Designing an antibody Fv against a DUF1801 protein

Our target is a DUF1801 domain-containing protein from Robiginitomaculaceae, possibly just one domain of it. The site is a patch of helices and neighboring loops, mixing charged and hydrophobic side chains.

Here is the target: MVTLSSDISPELASVIKSYPAAAQTYALNIRNLIHDIASEDPKIGQITETLKWGEPAFLTSKPKSGTTLRFDWKESRPDKIGLFVHCNTALIQTFRDMFGSALEFEGNRAIWLDLKAPPPEDILTVCIGKILTYHLNKGSS

And here is the starting Fv, with its heavy and light chains: VH: DVQLQESGPSLVKPSQTLSLTCSVTGDSVEDQVWSWIRKFPGNRLEYMGYVTAGGETYYNPSLKSRISITRDTSKNQYYLDLNSVTTEDTATYYCANLEEPYWGQGTLVTVSA VL: DIVLTQSPATLSVTPGNSVSLSCRASQSRRLLIHWYQQKSHESPRLLIKYTRFRDSGIPSRFRGRGRGTRFRLSINSVETEDFGMYFCQQAFGQHFTFGGGTKLEIK

This is the structural model for those sequences.
């Protein structure tokens, strides 16, 4: 059983519940990591949980410090969880340059996280932290 | 291409306000997080605070309410004000962006009667 | 507040030998740190970011390691250009914390 860092919104809980059991556990751990990172860094705004395109989404406000972070389990990739950002950001290329073979990337929007061999938490912490501070470092560009 | 240059007085009397300017070229002060850091004579570094791209400021609690960081986007500059200085505020002051990173050259400010 | 304690305060070494510098945090499992080098009359230079990732252009003789509260910077086969001050800094979370520094000097 995964202990939650904060109360989960009913709509996110419902979507995560629809995932296979292993993906549910990993999704809740990713959610906990997002909230822990945000609570430990005063530059990161308040986290708002919502759905975007049916996917769990995490927005920052007061301040809007980062870009929207989404994750989802996809039936086409049953052994993975996808971490998604808007394709207009340079974030995926930044992560590809930093972490290359340590992560699996797709296009300019996705990092694929293996449920059976998840990446080291320090790599994930850097990725999430940079997503949640995206606007602090590059403004509107 | 990004350069940061500190400017301001090299000598400040106790109880006065230390005021420094950082001039930024090659990047916009509106687009990044801009920091002030100081190095004391014993080589200890202290992160003083920063201003975000959105204009929000965050200060080291050790400086309490003595510190103010502001910016002027039309001049592409940001500023440090440190109130009620004592001789313990004698240090080399740096403006910096720690994400890239970029550092200014540093400016020595001596607080002396 | 997080305190970063660097040790030793001064490390004397003959060029060609290897050294290890320590940075210990008072707390935090999720702590990541940066390592900076500062030579006399220069601004600090980022060496290692996020505990173990060398910055661009940093020689492979510099290696960072650590987790939890214990972090180390190793320099294999120290070169004369490596003498100076070394600082650790908290990378994520509270950005207001630097270690007290280690001076690397010629023996």
């Amino acid at each position: 059983m995964v202990t939650l860092s904060s109360d989960i919104s009913p709509e996110l809980a419902s979507v995560i519940k629809s995932y296979p059991a292993a993906a549910q556990t990993y999704a809740l751990n990713i959610r906990n990591l997002i909230h822990d990172i945000a609570s430990e860094d005063p530059k990161i705004g308040q986290i708002t949980e919502t759905l975007k395109w049916g996917e769990p989404a995490f927005l920052t406000s007061k301040p809007k410090s980062g870009t929207t972070l989404r994750f989802d389990w996809k039936e086409s990739r049953p052994d993975k969880i996808g971490l998604f950002v808007h394709c207009n950001t340079a974030l995926i290329q930044t992560f590809r340059d930093m972490f290359g073979s340590a992560l699996e990337f797709e296009g300019n929007r996705a990092i694929w996280l293996d449920l059976k061999a998840p990446p080291p938490e320090d790599i994930l912490t850097v990725c999430i932290g940079k997503i949640l501070t995206y606007h602090l470092n590059k403004g509107s560009s | 291409d990004v350069q940061l240059q500190e400017s301001g007085p090299s000598l400040v009397k106790p109880s006065q306000t230390l005021s420094l300017t950082c001039s930024v070229t090659g990047d916009s002060v509106e687009d990044q997080v801009w920091s002030w850091i100081r190095k004391f004579p014993g080589n200890r570094l202290e992160y003083m605070g920063y201003v975000t791209a959105g204009g929000e400021t965050y200060y080291n609690p050790s400086l309490k309410s003595r510190i103010s960081i502001t910016r002027d986007t039309s001049k592409n500059q940001y500023y440090l004000d440190l109130n009620s200085v004592t001789t313990e505020d004698t240090a080399t002051y740096y403006c910096a962006n720690l994400e890239e990173p970029y550092w200014g050259q540093g400016t020595l400010v001596t607080v002396s009667a | 507040d997080i305190v970063l304690t660097q040790s030793p305060a001064t490390l004397s070494v003959t060029p060609g030998n290897s050294v290890s510098l320590s940075c210990r945090a008072s707390q935090s499992r999720r702590l990541l740190i940066h390592w900076y080098q500062q030579k006399s009359h220069e601004s600090p230079r980022l060496l290692i970011k996020y505990t173990r990732f060398r910055d661009s252009g940093i020689p492979s003789r510099f290696r960072g390691r650590g987790r939890g509260t214990r972090f180390r910077l190793s320099i294999n086969s120290v070169e004369t250009e490596d003498f100076g001050m070394y600082f650790c800094q908290q990378a994520f979370g509270q950005h207001f914390t630097f270690g007290g520094g280690t001076k690397l000097e010629i023996k």

Everything we conclude about binding comes from computed structures and computed outcomes, with nothing measured. Numbering runs sequentially along each chain, and each design is compared with the best so far, the incumbent.

We begin in CDR-H2 with heavy Y58->L. The tyrosine rests against target P42 and hydrogen bonds to its backbone. Per the model, binding moves neither up nor down, so the starting design remains the incumbent. Leucine keeps the proline contact without the hydrogen bond, which suggests that bond contributes little.

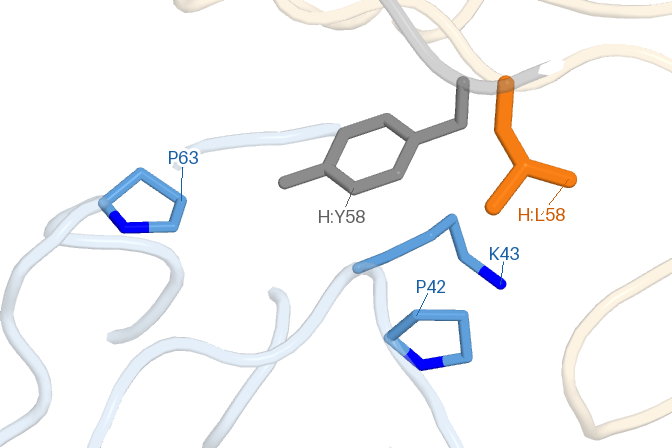
Heavy Y58->L near target P42, K43 and P63, with the old side chain gray, the new one orange and the target's residues blue. Throughout, dashed lines are the polar contacts of just the one model drawn; the discussion ignores those that don't recur across predictions.

Next is light R52->K in CDR-L2, where the arginine forms a salt bridge with target D122. In this variant, the predicted hold on the target is far weaker, and we keep arginine. The model cannot place the binder with confidence. Lysine preserves the charge, so arginine's reach and broad hydrogen-bonding group may be what matter.

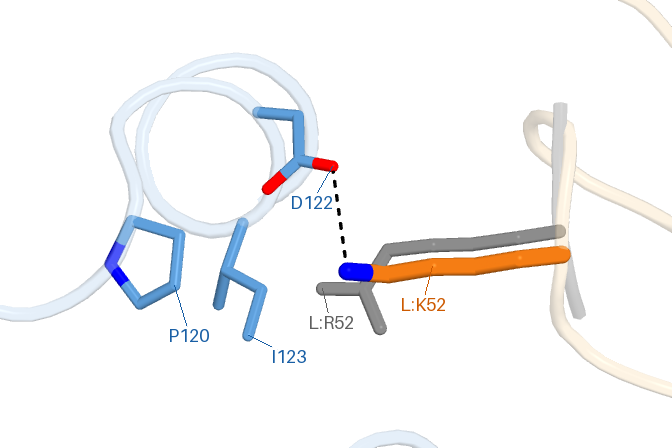
Light R52->K with target P120, D122 and I123.

One position along, we have light F53->V. The phenylalanine lies against target F99 and I123. With valine in place, the binder is predicted to outperform the incumbent, and takes over. Valine touches target M98, and the pose shifts: heavy V33 and E99 reach target K43, while light R30 loses its packing against target L33 and D36. The smaller side chain perhaps lets the whole Fv settle more favorably.

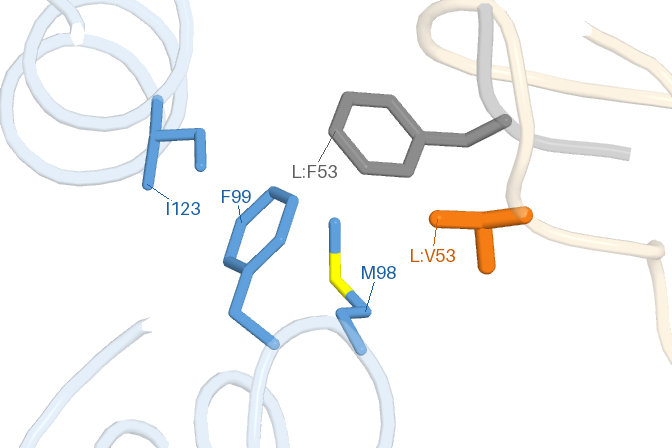
Light F53->V with target M98, F99 and I123.

Now consider heavy T52->Y in CDR-H2, where the threonine currently touches target K43. If the binder takes on this mutation, its modelled engagement is enhanced, and we carry it forward. Tyrosine keeps the K43 contact and hydrogen bonds to the backbone of target P42, while heavy E99 switches its salt bridge from target K43 to K130. The longer side chain plausibly fits this loop better, though the rearrangement may also contribute.

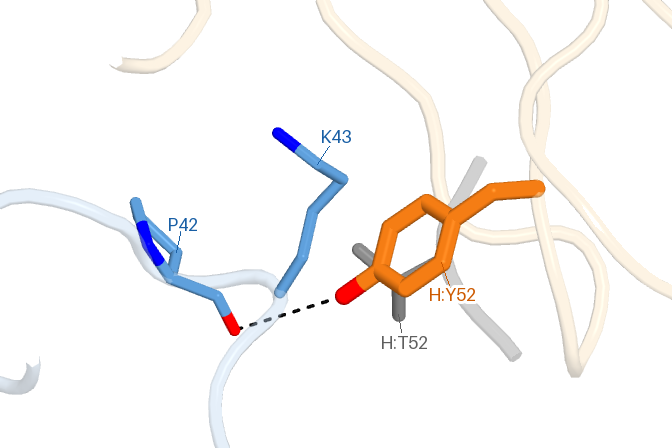
Heavy T52->Y with target P42 and K43.

In CDR-L2, light T51->N replaces a threonine that only grazes target D122. What this does, basically, is boost predicted binding, giving us a new incumbent. Asparagine hydrogen bonds to D122, and neighboring light R52 adds contact with target I123, although light R29 loses a salt bridge to target D36. An amide donor suits a carboxylate, which probably explains the gain.

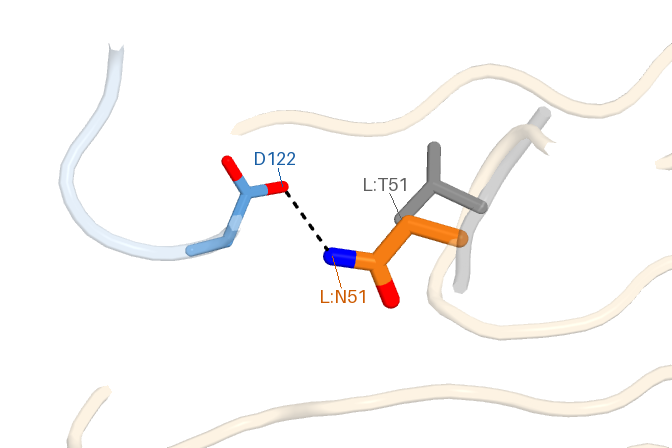
Light T51->N with target D122.

Then comes light R52->S. The arginine now both pairs with target D122 and leans on I123. Per the model, binding moves sharply downward, so arginine stays. Serine makes no lasting contact, and light L32 and K49 lose their contacts with target D122 and M98, respectively. Taken with the lysine result, this suggests the position needs arginine's shape along with its charge.

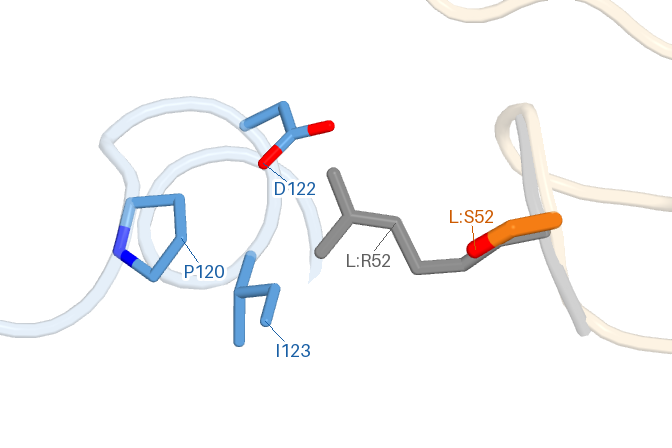
Light R52->S with target P120, D122 and I123.

Over in CDR-H1, heavy D27->L changes an aspartate that just brushes target G139 and S140. In this variant, the predicted hold is essentially unchanged, and the incumbent stands. Leucine merely skims G139. This position is probably too peripheral for the choice between acidic and hydrophobic to matter.

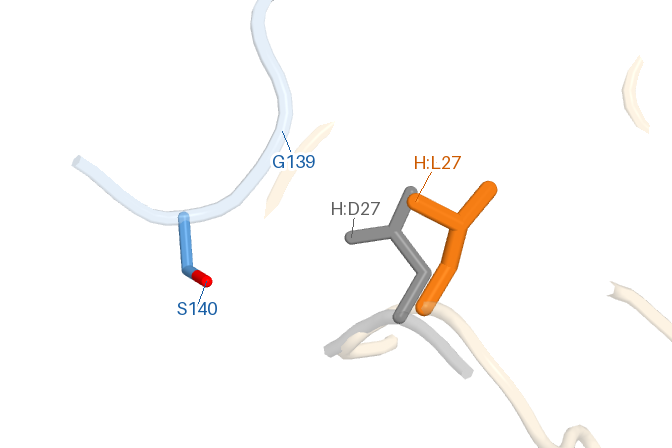
Heavy D27->L with target G139 and S140.

We turn to CDR-L3 and light G93->I. The glycine's backbone hydrogen bonds to target K43. With isoleucine in place, the binder is predicted to underperform the incumbent by a wide margin, so we keep glycine. Isoleucine presses against target E40, the backbone bond disappears, and light R52 loses target I123. A bulky, branched side chain likely disturbs the loop's close approach.

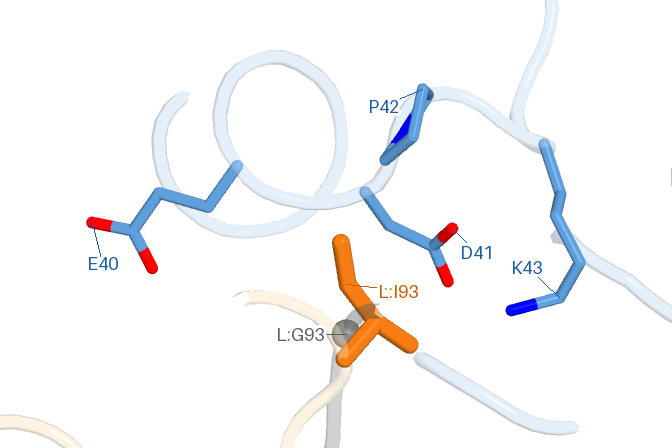
Light G93->I with target E40, D41, P42 and K43.

In CDR-H2, heavy Y50->D replaces a tyrosine lying against target K43. If the binder takes this on, its modelled engagement is preserved, and the incumbent stays. You might expect a salt bridge to the lysine, but aspartate finds no stable partner. Heavy V33 trades target K43 for N137, and heavy A53 reaches target L136 and K138, which may offset the loss.

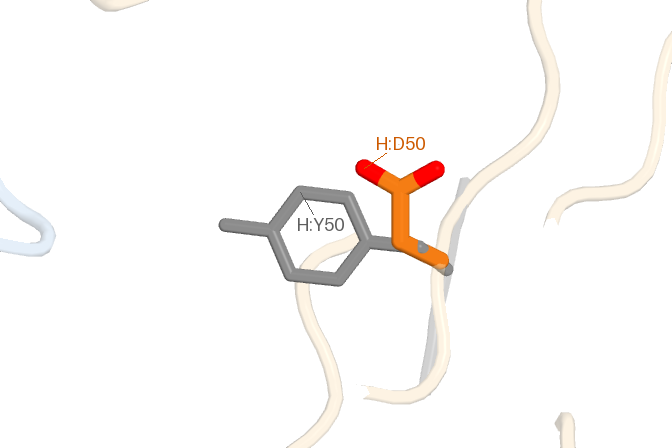
Heavy Y50->D, with the old binder laid onto the new pose and no target residue close enough to draw.

The next design is light V53->F, restoring the original residue where valine now touches target M98 and F99. What this does is reduce predicted binding, so valine stays. The ring returns to target F99 and I123 but misses M98, as does light K49. The preference for valine thus holds in both backgrounds, plausibly because it lets this loop sit against M98.

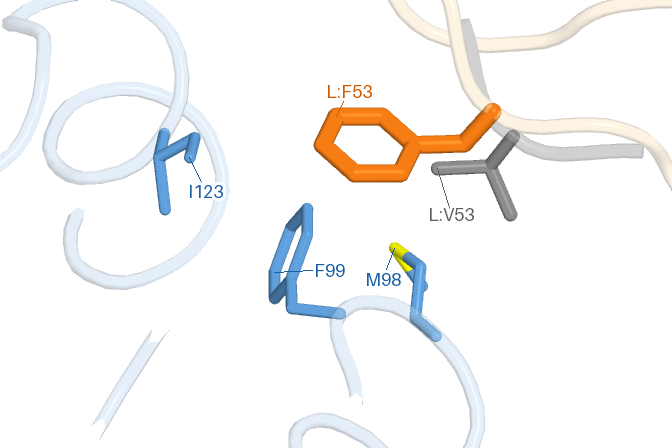
Light V53->F with target M98, F99 and I123.

In CDR-L1, light L32->H changes a leucine nestled against target D122 and V126. Per the model, binding falls steeply, and we keep leucine. No reliable placement emerges, so contacts cannot tell us why. A rigid, polar ring may simply fit poorly beside V126.

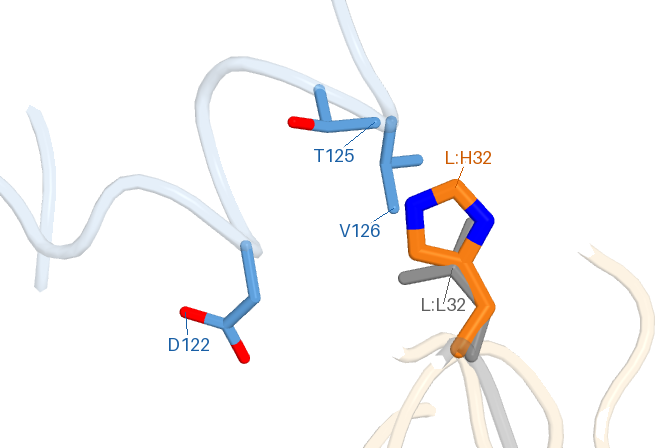
Light L32->H with target D122, T125 and V126.

Now take light F92->I in CDR-L3, where the phenylalanine spans target I37, E40 and T125. In this variant, the predicted hold is much weaker, and phenylalanine stays. Isoleucine only grazes T125, and heavy E99 loses its salt bridge to target K130. Being hydrophobic is apparently insufficient; the ring's reach seems necessary to cover this surface.

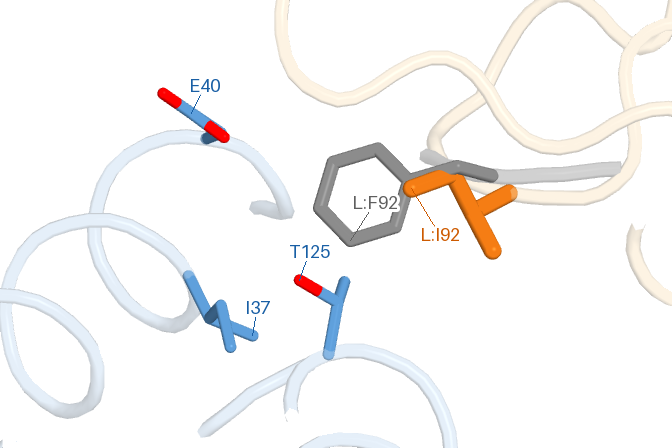
Light F92->I with target I37, E40 and T125.

In CDR-L2, light Y50->I replaces a tyrosine that contacts target M98, V126 and K130, and hydrogen bonds to that lysine. With isoleucine in place, the binder is predicted to fall far short of the incumbent, which we keep. The model finds no trustworthy binding arrangement. Both ring and hydroxyl are gone, and either loss could be responsible.

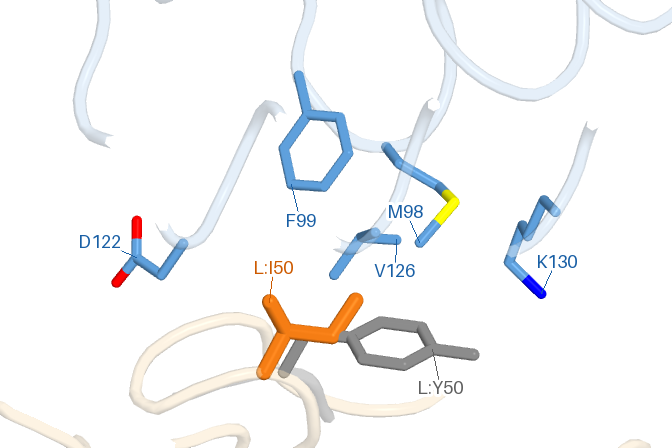
Light Y50->I with target M98, F99, D122, V126 and K130.

In CDR-H1 we have heavy Q32->G. The glutamine touches target N137 and makes a backbone-to-backbone hydrogen bond with L136. If the binder takes on glycine, its modelled engagement is preserved, and the incumbent remains. The backbone bond survives, and heavy D31 picks up target K138. The side chain looks dispensable, presumably because the bond does not need it.

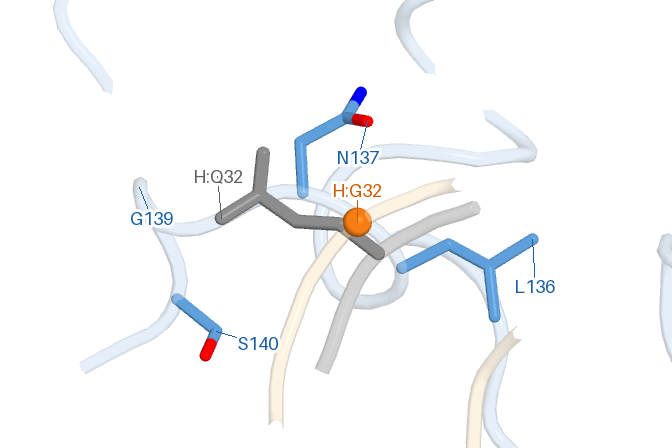
Heavy Q32->G with target L136, N137, G139 and S140.

In CDR-H3, heavy E99->Q neutralizes a glutamate that forms a salt bridge with target K130 and touches N137. What this does, basically, is leave predicted binding as it was, so the incumbent stands. Glutamine loses the bridge and only brushes N137. The charge pair apparently adds little, perhaps because its attraction is offset by the cost of shedding water.

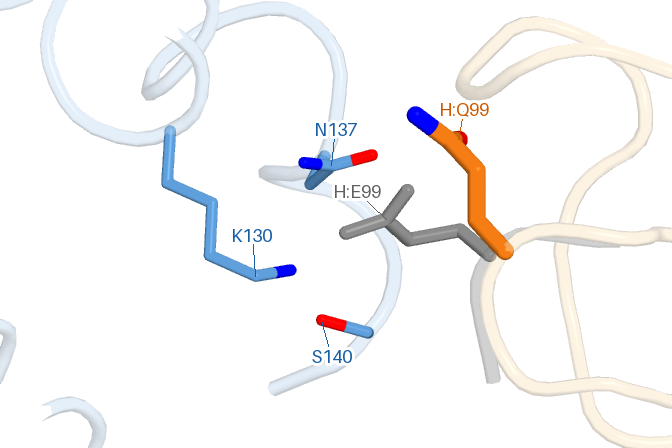
Heavy E99->Q with target K130, N137 and S140.

Our best design therefore combines light F53->V, heavy T52->Y and light T51->N. It is predicted to bind far better than the start, with a confidently modelled interface.

Here is its sequence: VH: DVQLQESGPSLVKPSQTLSLTCSVTGDSVEDQVWSWIRKFPGNRLEYMGYVYAGGETYYNPSLKSRISITRDTSKNQYYLDLNSVTTEDTATYYCANLEEPYWGQGTLVTVSA VL: DIVLTQSPATLSVTPGNSVSLSCRASQSRRLLIHWYQQKSHESPRLLIKYNRVRDSGIPSRFRGRGRGTRFRLSINSVETEDFGMYFCQQAFGQHFTFGGGTKLEIK

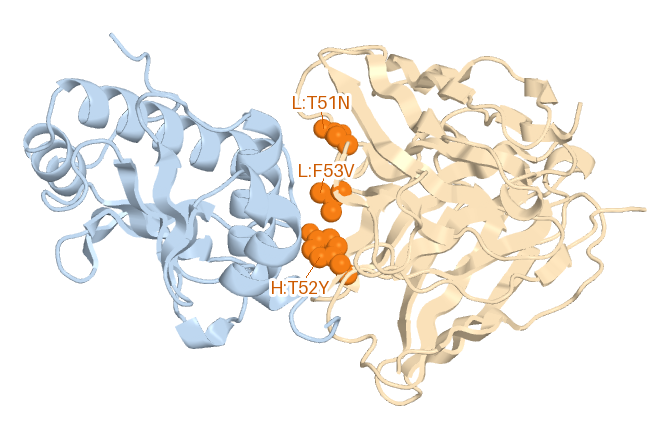
The whole final complex, with the target pale blue, the binder pale orange and the side chains that differ from the start as orange spheres.

So what does this target want? The predictions favor an interface carried mainly by the light chain. Around target D122, they favor arginine at light 52, an asparagine donor at light 51 and leucine at light 32. They favor tyrosine at light 50 over target M98, V126 and K130, a compact valine at light 53, and phenylalanine at light 92 across target I37, E40 and T125. At the target's P42 and K43 loop, they favor glycine at light 93 and tyrosine at heavy 52.

The predictions argue against shortening light R52, even with its charge kept, against replacing light Y50 or F92 with isoleucine, against histidine at light 32, and against added bulk at light 53 or 93. Heavy 27, 32, 50, 58 and 99 each tolerate the substitution tried, so that is where the predictions leave room to vary.